User: My target is a polymerase nucleotidyl transferase domain-containing protein from Thermoprotei, and my binder is a nanobody.

Target: MSWEYLKRKWEERKEILKNARQYVKLIKEICVKKIDPDCRVILFGSIARGNYRIDSDIDVLIITDKAKSVWDKANIEVIIERELNIGDPFEFHIVNKNEYENWYKKFIDIYEEF

Starting design: QVQLVESGGGLVQAGGSLRLSCAASGFISEEDLMGWYRQAPGKQRELVAAIYGVSRPDYADFVKGRFTISRGNAKNTVYLQMNSLSVEDTAVYYCATYSTDDDTDEATEYWGQGTQVTVSS

Predicted starting complex, target first:
């Protein structure tokens, strides 16, 4: 681990956070094209609230009835990450419509749907 | 322009503890990358610990578990708590910052003058 590596990692994270919405638009396009044309993609958390920090995650909720099992959810995440060559700082929350209505809808305050 | 001043170094017996402080005379953002380095006689400068934000510290393998980097309440101060010190920890310890100016994209790096830590057997 070197100072040069940490500086590069810090710069990369700063740039990704700054452009979070551009990435979420691309995530929606991939979801519609390769996973589920009826998927919903929601940005929430500190990015959506406008108070993110350098150590924040980018919280992305993906609602699709293709997400029935843990394996389905993991596969959906891998498809998106591979297509866009992304990972950190994104945090994906992949759920079906029932899970969204009964669980996530209650926790999300400020959000932006794409 | 940022000036960094390290303090808290000194002589300590092996097994002992020290707390280093790095105070900035200019503005430091919690967004900035901050780190602690050390240089022992005859060796190259090496990373000890780094932090950005309040929740993302990184440690060199040799110090993980013994040292803790943290930010002070005053926002312009970073600490290095050093426990279970050994003779191999004897070095000059330097504080550093790194930030990018959003207007120019120029990276700016500042270093302190260092504080001596001497661990006696």

How does it sit?

Advisor: All structures and binding effects here are computed rather than measured. Numbering is sequential along each chain.

The binder's Leu33, Tyr37, Leu47, Asp58, Tyr98 and Glu109 meet the target's N-terminal stretch, mostly a helix bearing Trp3 and Trp10. Its Glu31 and CDR2 also reach the target's Arg53 to Asp55 loop. Each mutant is compared with the parent, the best design so far.

User: What happens to binding in the Y52F mutant?

Advisor: It likely stays put. In CDR2, Tyr52 lies against the target's Trp10, Arg13 and Ile54, whereas phenylalanine meets Lys9 and Trp10. The hydroxyl seems dispensable, but the parent stays.

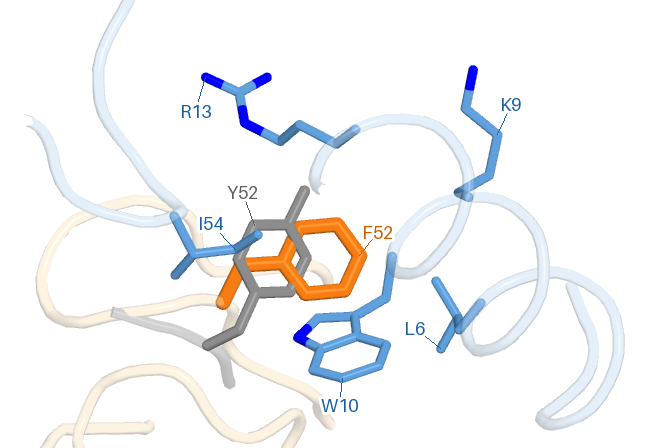
Y52F, with the old side chain gray, the new one orange, and target residues including Lys9, Trp10, Arg13 and Ile54 blue. Dashes in these pictures mark polar contacts in a single prediction; the text goes by what most predictions agree on, which may be fewer bonds.

User: Is binding better after L33Y, or not?

Advisor: No, it is predicted to be worse. Leu33 in CDR1 nestles among the target's Trp3, Leu6, Lys7 and Trp10. The mutant has no reliable pose, so crowding by the larger ring is only an inference.

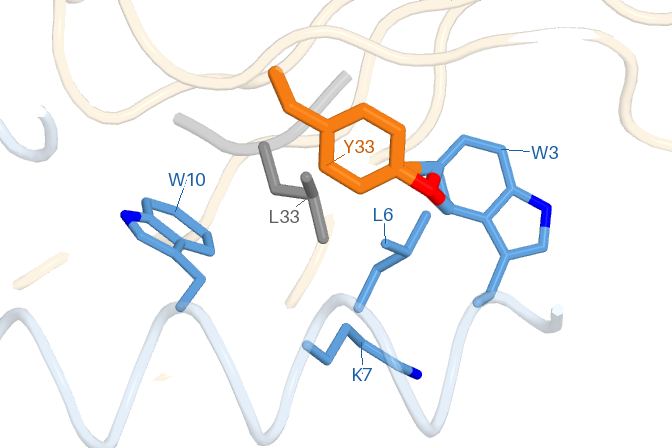
L33Y beside target Trp3, Leu6, Lys7 and Trp10.

User: Would L33F bind less well than the parent?

Advisor: Yes, less well, by prediction. Leucine's helix contacts again give way to an uncertain pose, suggesting that tyrosine's hydroxyl is not the sole problem.

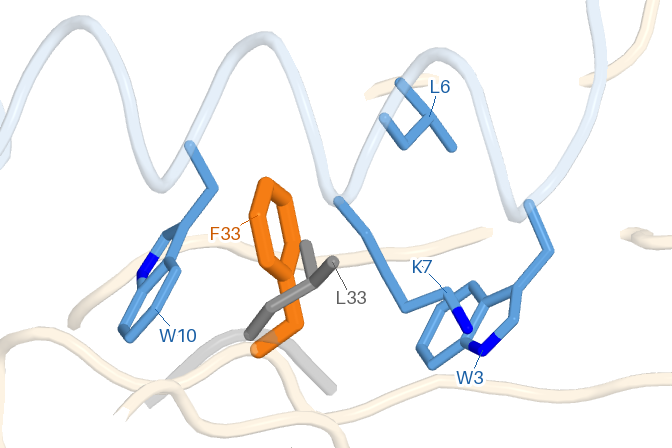
L33F laid onto the parent's pose, with target Trp3, Leu6, Lys7 and Trp10.

User: Should I prioritize R56Q?

Advisor: There is no particular reason to, as predicted binding is unchanged. Arg56 in CDR2 rests against the target's Asp55 and similarly charged Arg13, while glutamine only grazes Asp55. Reduced repulsion may offset lost packing.

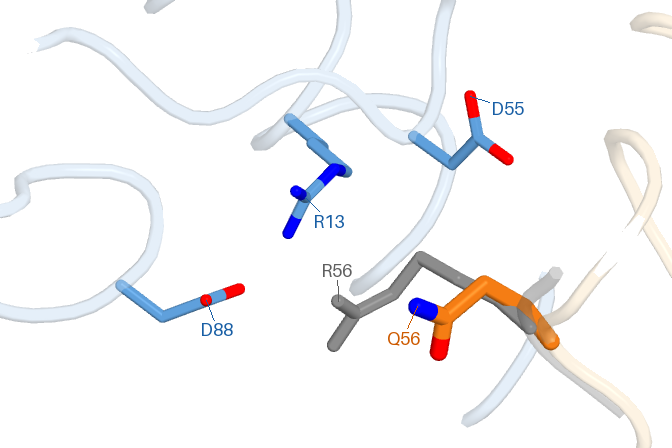
R56Q with target Arg13, Asp55 and Asp88.

User: Hypothetically, would V54I make binding worse or better?

Advisor: Neither, as modelled. Both versions of this CDR2 residue hydrogen-bond to the target's Asp55 through their backbone, which an extra methyl group need not disturb.

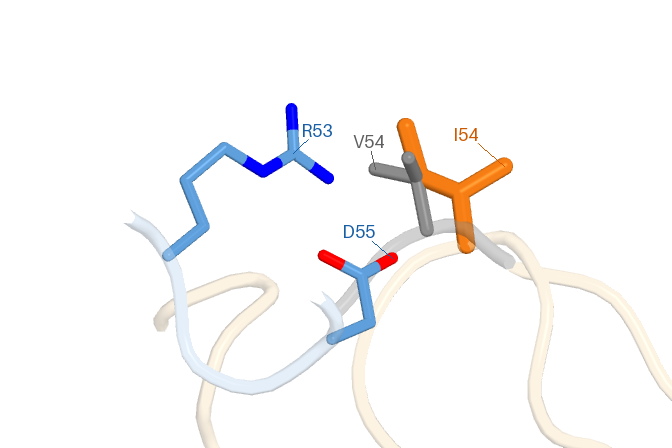
V54I near target Arg53 and Asp55.

User: What would you expect from L33I?

Advisor: Expect weaker binding. Leucine fits against the target helix, but this mutant cannot be placed with confidence. Isoleucine is the same size and branches nearer the backbone, so all three replacements point to a need for leucine's shape.

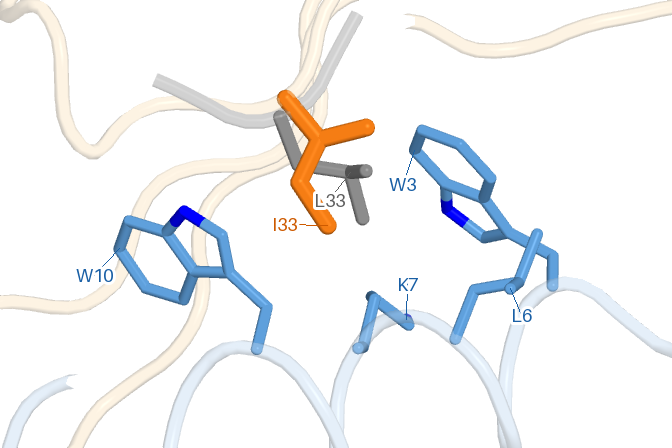
L33I laid onto the parent's pose, with target Trp3, Leu6, Lys7 and Trp10.

User: What happens to binding with S99P?

Advisor: It likely goes down. Ser99 in CDR3 only brushes the target's Trp10, and the mutant's pose is uncertain. Proline restricts the backbone and removes an amide hydrogen, which might distort the loop.

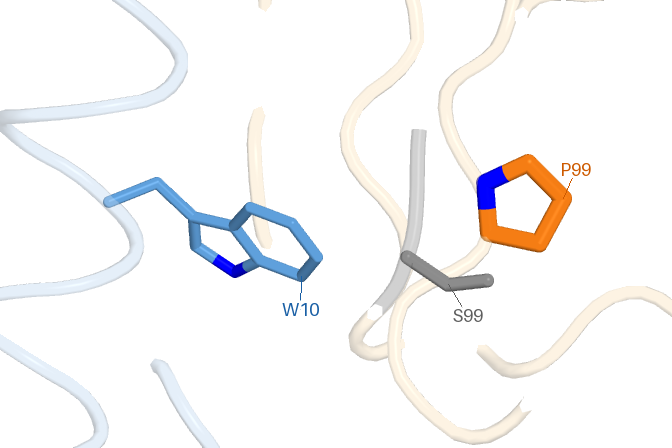
S99P beside target Trp10.

User: Is binding better after D102Q?

Advisor: Not better; the prediction is unchanged. Neither residue at this CDR3 position keeps steady contact with the target. The binder's Ala107 gains packing against the target's Trp10, without evident benefit.

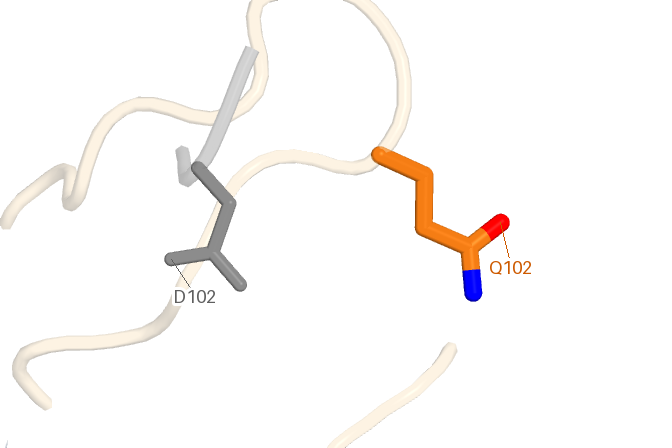
D102Q with the parent laid onto the new pose and no target residue close enough to draw.

User: Would E109D bind less well than the parent?

Advisor: No, it is predicted to bind better. This CDR3 position keeps its hydrogen bond to the target's Trp3 and salt bridge to Lys7, and now also packs against that lysine. The shorter acid may fit more snugly, outweighing the like charge of nearby target Glu4. This mutant becomes the parent.

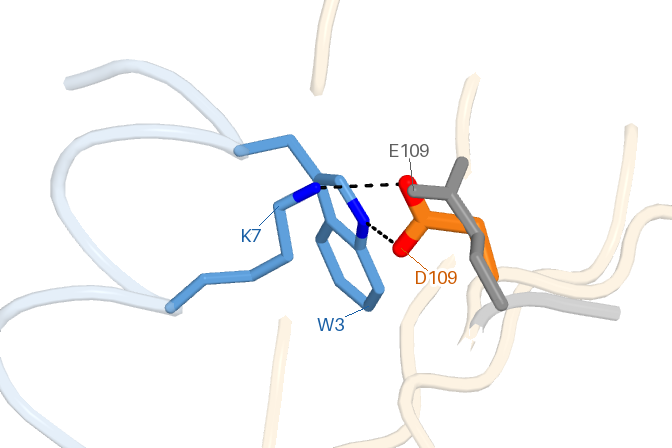
E109D with target Trp3 and Lys7.

User: Should I prioritize V54I on this new parent?

Advisor: Not especially, since computed binding holds level. The backbone hydrogen bond to the target's Asp55 persists and isoleucine again adds no contact, so valine stays.

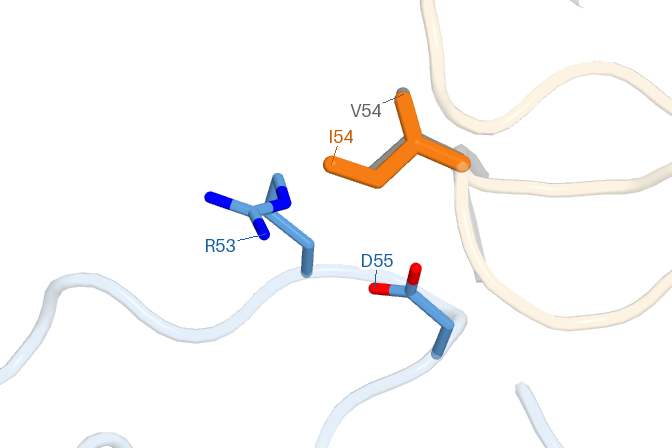
V54I beside target Arg53 and Asp55.

User: Would Y52M make binding worse or better?

Advisor: Better, the predictions say. Methionine keeps tyrosine's contacts with the target's Trp10, Arg13 and Ile54, while the binder's Glu31 gains a salt bridge to target Arg53. A flexible, nonpolar side chain may let the neighboring loops settle more closely than a ring does. Y52M is carried forward.

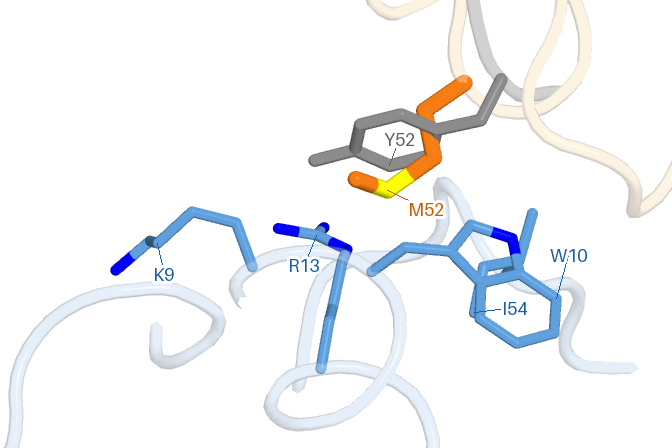
Y52M among target Lys9, Trp10, Arg13 and Ile54.

User: What would you expect from E31G together with R56Q?

Advisor: Expect weaker binding. In CDR1, Gly31 keeps the backbone hydrogen bond to the target's Trp10. It loses glutamate's salt bridge to Arg53, its hydrogen bond to the Ile54 backbone, and its packing against both.

Gln56 still touches the target's Asp55 but gives up Arg13 and the salt bridge that arginine makes to Asp88 in this parent. The binder's Met52 also loses target Arg13. The earlier neutral R56Q casts suspicion on glycine, but the parent differs, so neither substitution is isolated.

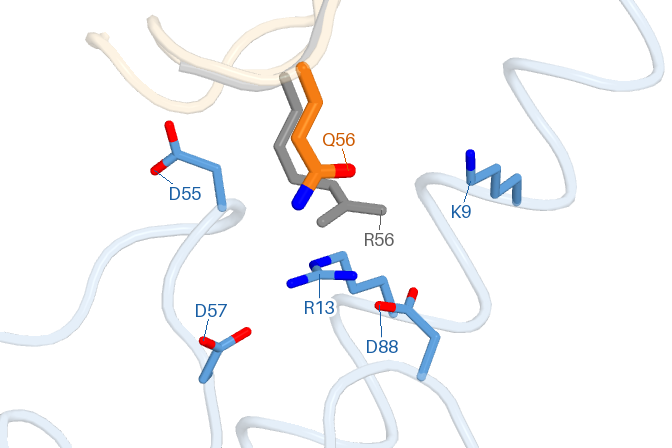
R56Q with target residues including Arg13, Asp55 and Asp88.

User: What happens to binding with D58Q?

Advisor: It likely stays about the same. Asp58 in CDR2 leans on the target's Met1, while glutamine skims Met1 and Leu6. The binder's Met52 loses contact with target Arg13, at no apparent cost. The negative charge here seems unnecessary.

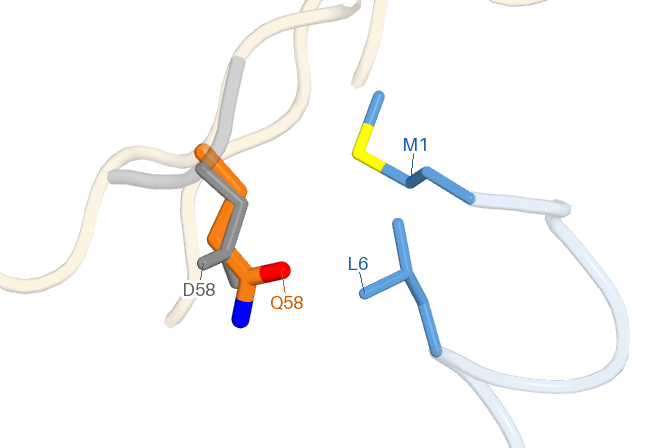
D58Q near target Met1 and Leu6.

User: Is binding better after S55N, or not?

Advisor: It is predicted to be unchanged. Asparagine preserves this CDR2 serine's backbone and side-chain hydrogen bonds to the target's Asp55 and adds some packing. Either small polar residue appears to serve, and serine stays.

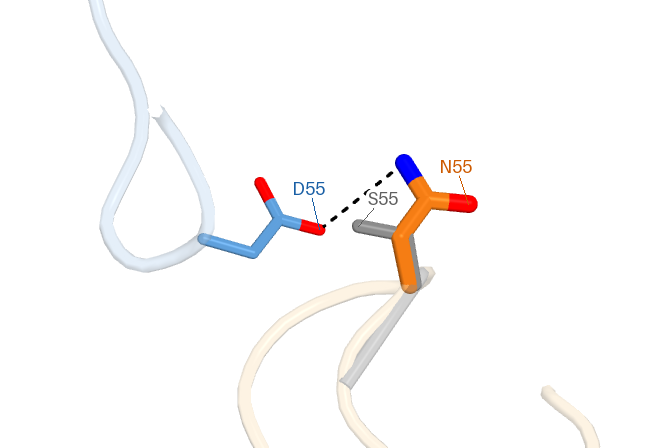
S55N beside target Asp55.

User: Would D58F with Y98L bind less well than the parent?

Advisor: Yes, far less well, as modelled. Phe58 reaches the target's Leu6 as well as Met1. In CDR3, Leu98 retains the target's Lys7 and Trp10 but loses tyrosine's packing and hydrogen bond with Glu11. Elsewhere, the binder's Glu31 loses its salt bridge to target Arg53, and its Leu33 and Met52 lose target Lys7 and Arg13, respectively.

Leucine lacks tyrosine's reach and hydroxyl, which could loosen the interface, but either substitution may contribute.

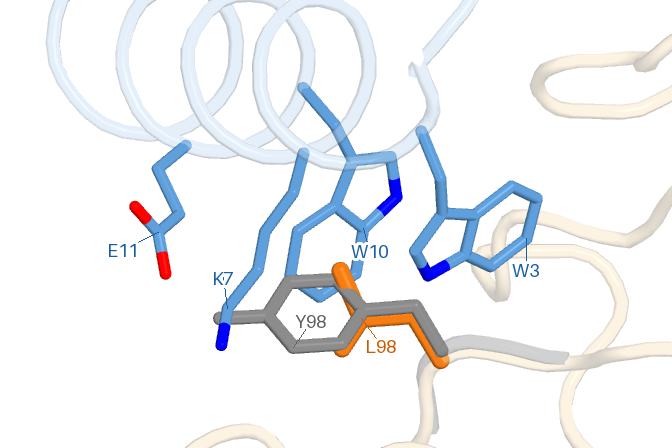
Y98L with target Trp3, Lys7, Trp10 and Glu11.

User: Should I prioritize E31D with T97D?

Advisor: Yes, predicted binding rises, and both are kept. Asp31 preserves glutamate's contacts with the target's Trp10, Arg53 and Ile54. Position 97 in CDR3 only grazes the target's Trp3 before and after, while the binder's Tyr98 gains packing on that tryptophan. These small changes do not clearly explain the gain, and neither substitution can take the credit alone.

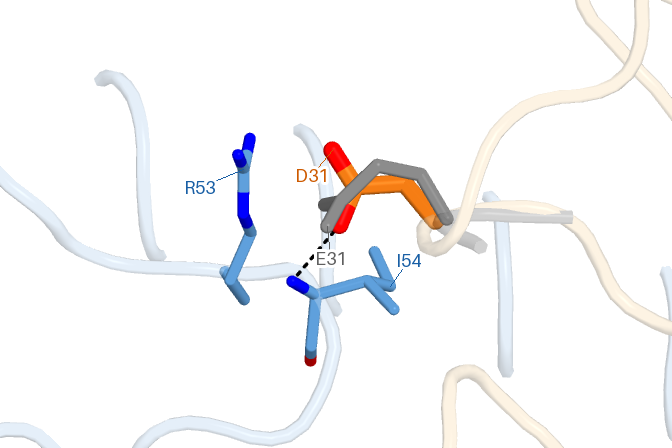
E31D with target Arg53 and Ile54.

User: Which design is best overall?

Advisor: The one carrying E31D, Y52M, T97D and E109D. It is predicted to bind far better than the start, with a confidently modelled interface.

Final design: QVQLVESGGGLVQAGGSLRLSCAASGFISEDDLMGWYRQAPGKQRELVAAIMGVSRPDYADFVKGRFTISRGNAKNTVYLQMNSLSVEDTAVYYCADYSTDDDTDEATDYWGQGTQVTVSS

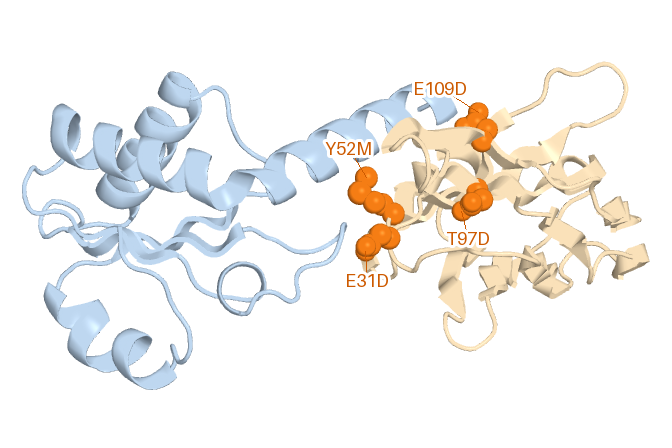
The final complex, with the target pale blue, the binder pale orange, and side chains that differ from the start as orange spheres.

User: What does this target want from a binder?

Advisor: Along the target's helix, the predictions favor well-fitted nonpolar packing with polar partners alongside. The binder's Leu33 and Tyr98 cover target Trp3 and Trp10, and its framework residues Tyr37, Leu47 and Trp111 surround Trp3. Tyr98 also hydrogen-bonds to target Glu11, while a short acid at binder position 109 pairs with target Lys7.

Toward the target's loop, they favor flexible methionine at binder position 52, an acid at 31 facing target Arg53, and hydrogen bonds from 54 and 55 to target Asp55. Aspartates at 31 and 97 are supported only as a pair. Binder positions 54, 55, 56, 58 and 102 tolerate the single substitutions tried, without benefit.

The predictions argue against aromatic rings or isoleucine at 33, proline at 99, and the pairs E31G with R56Q and D58F with Y98L.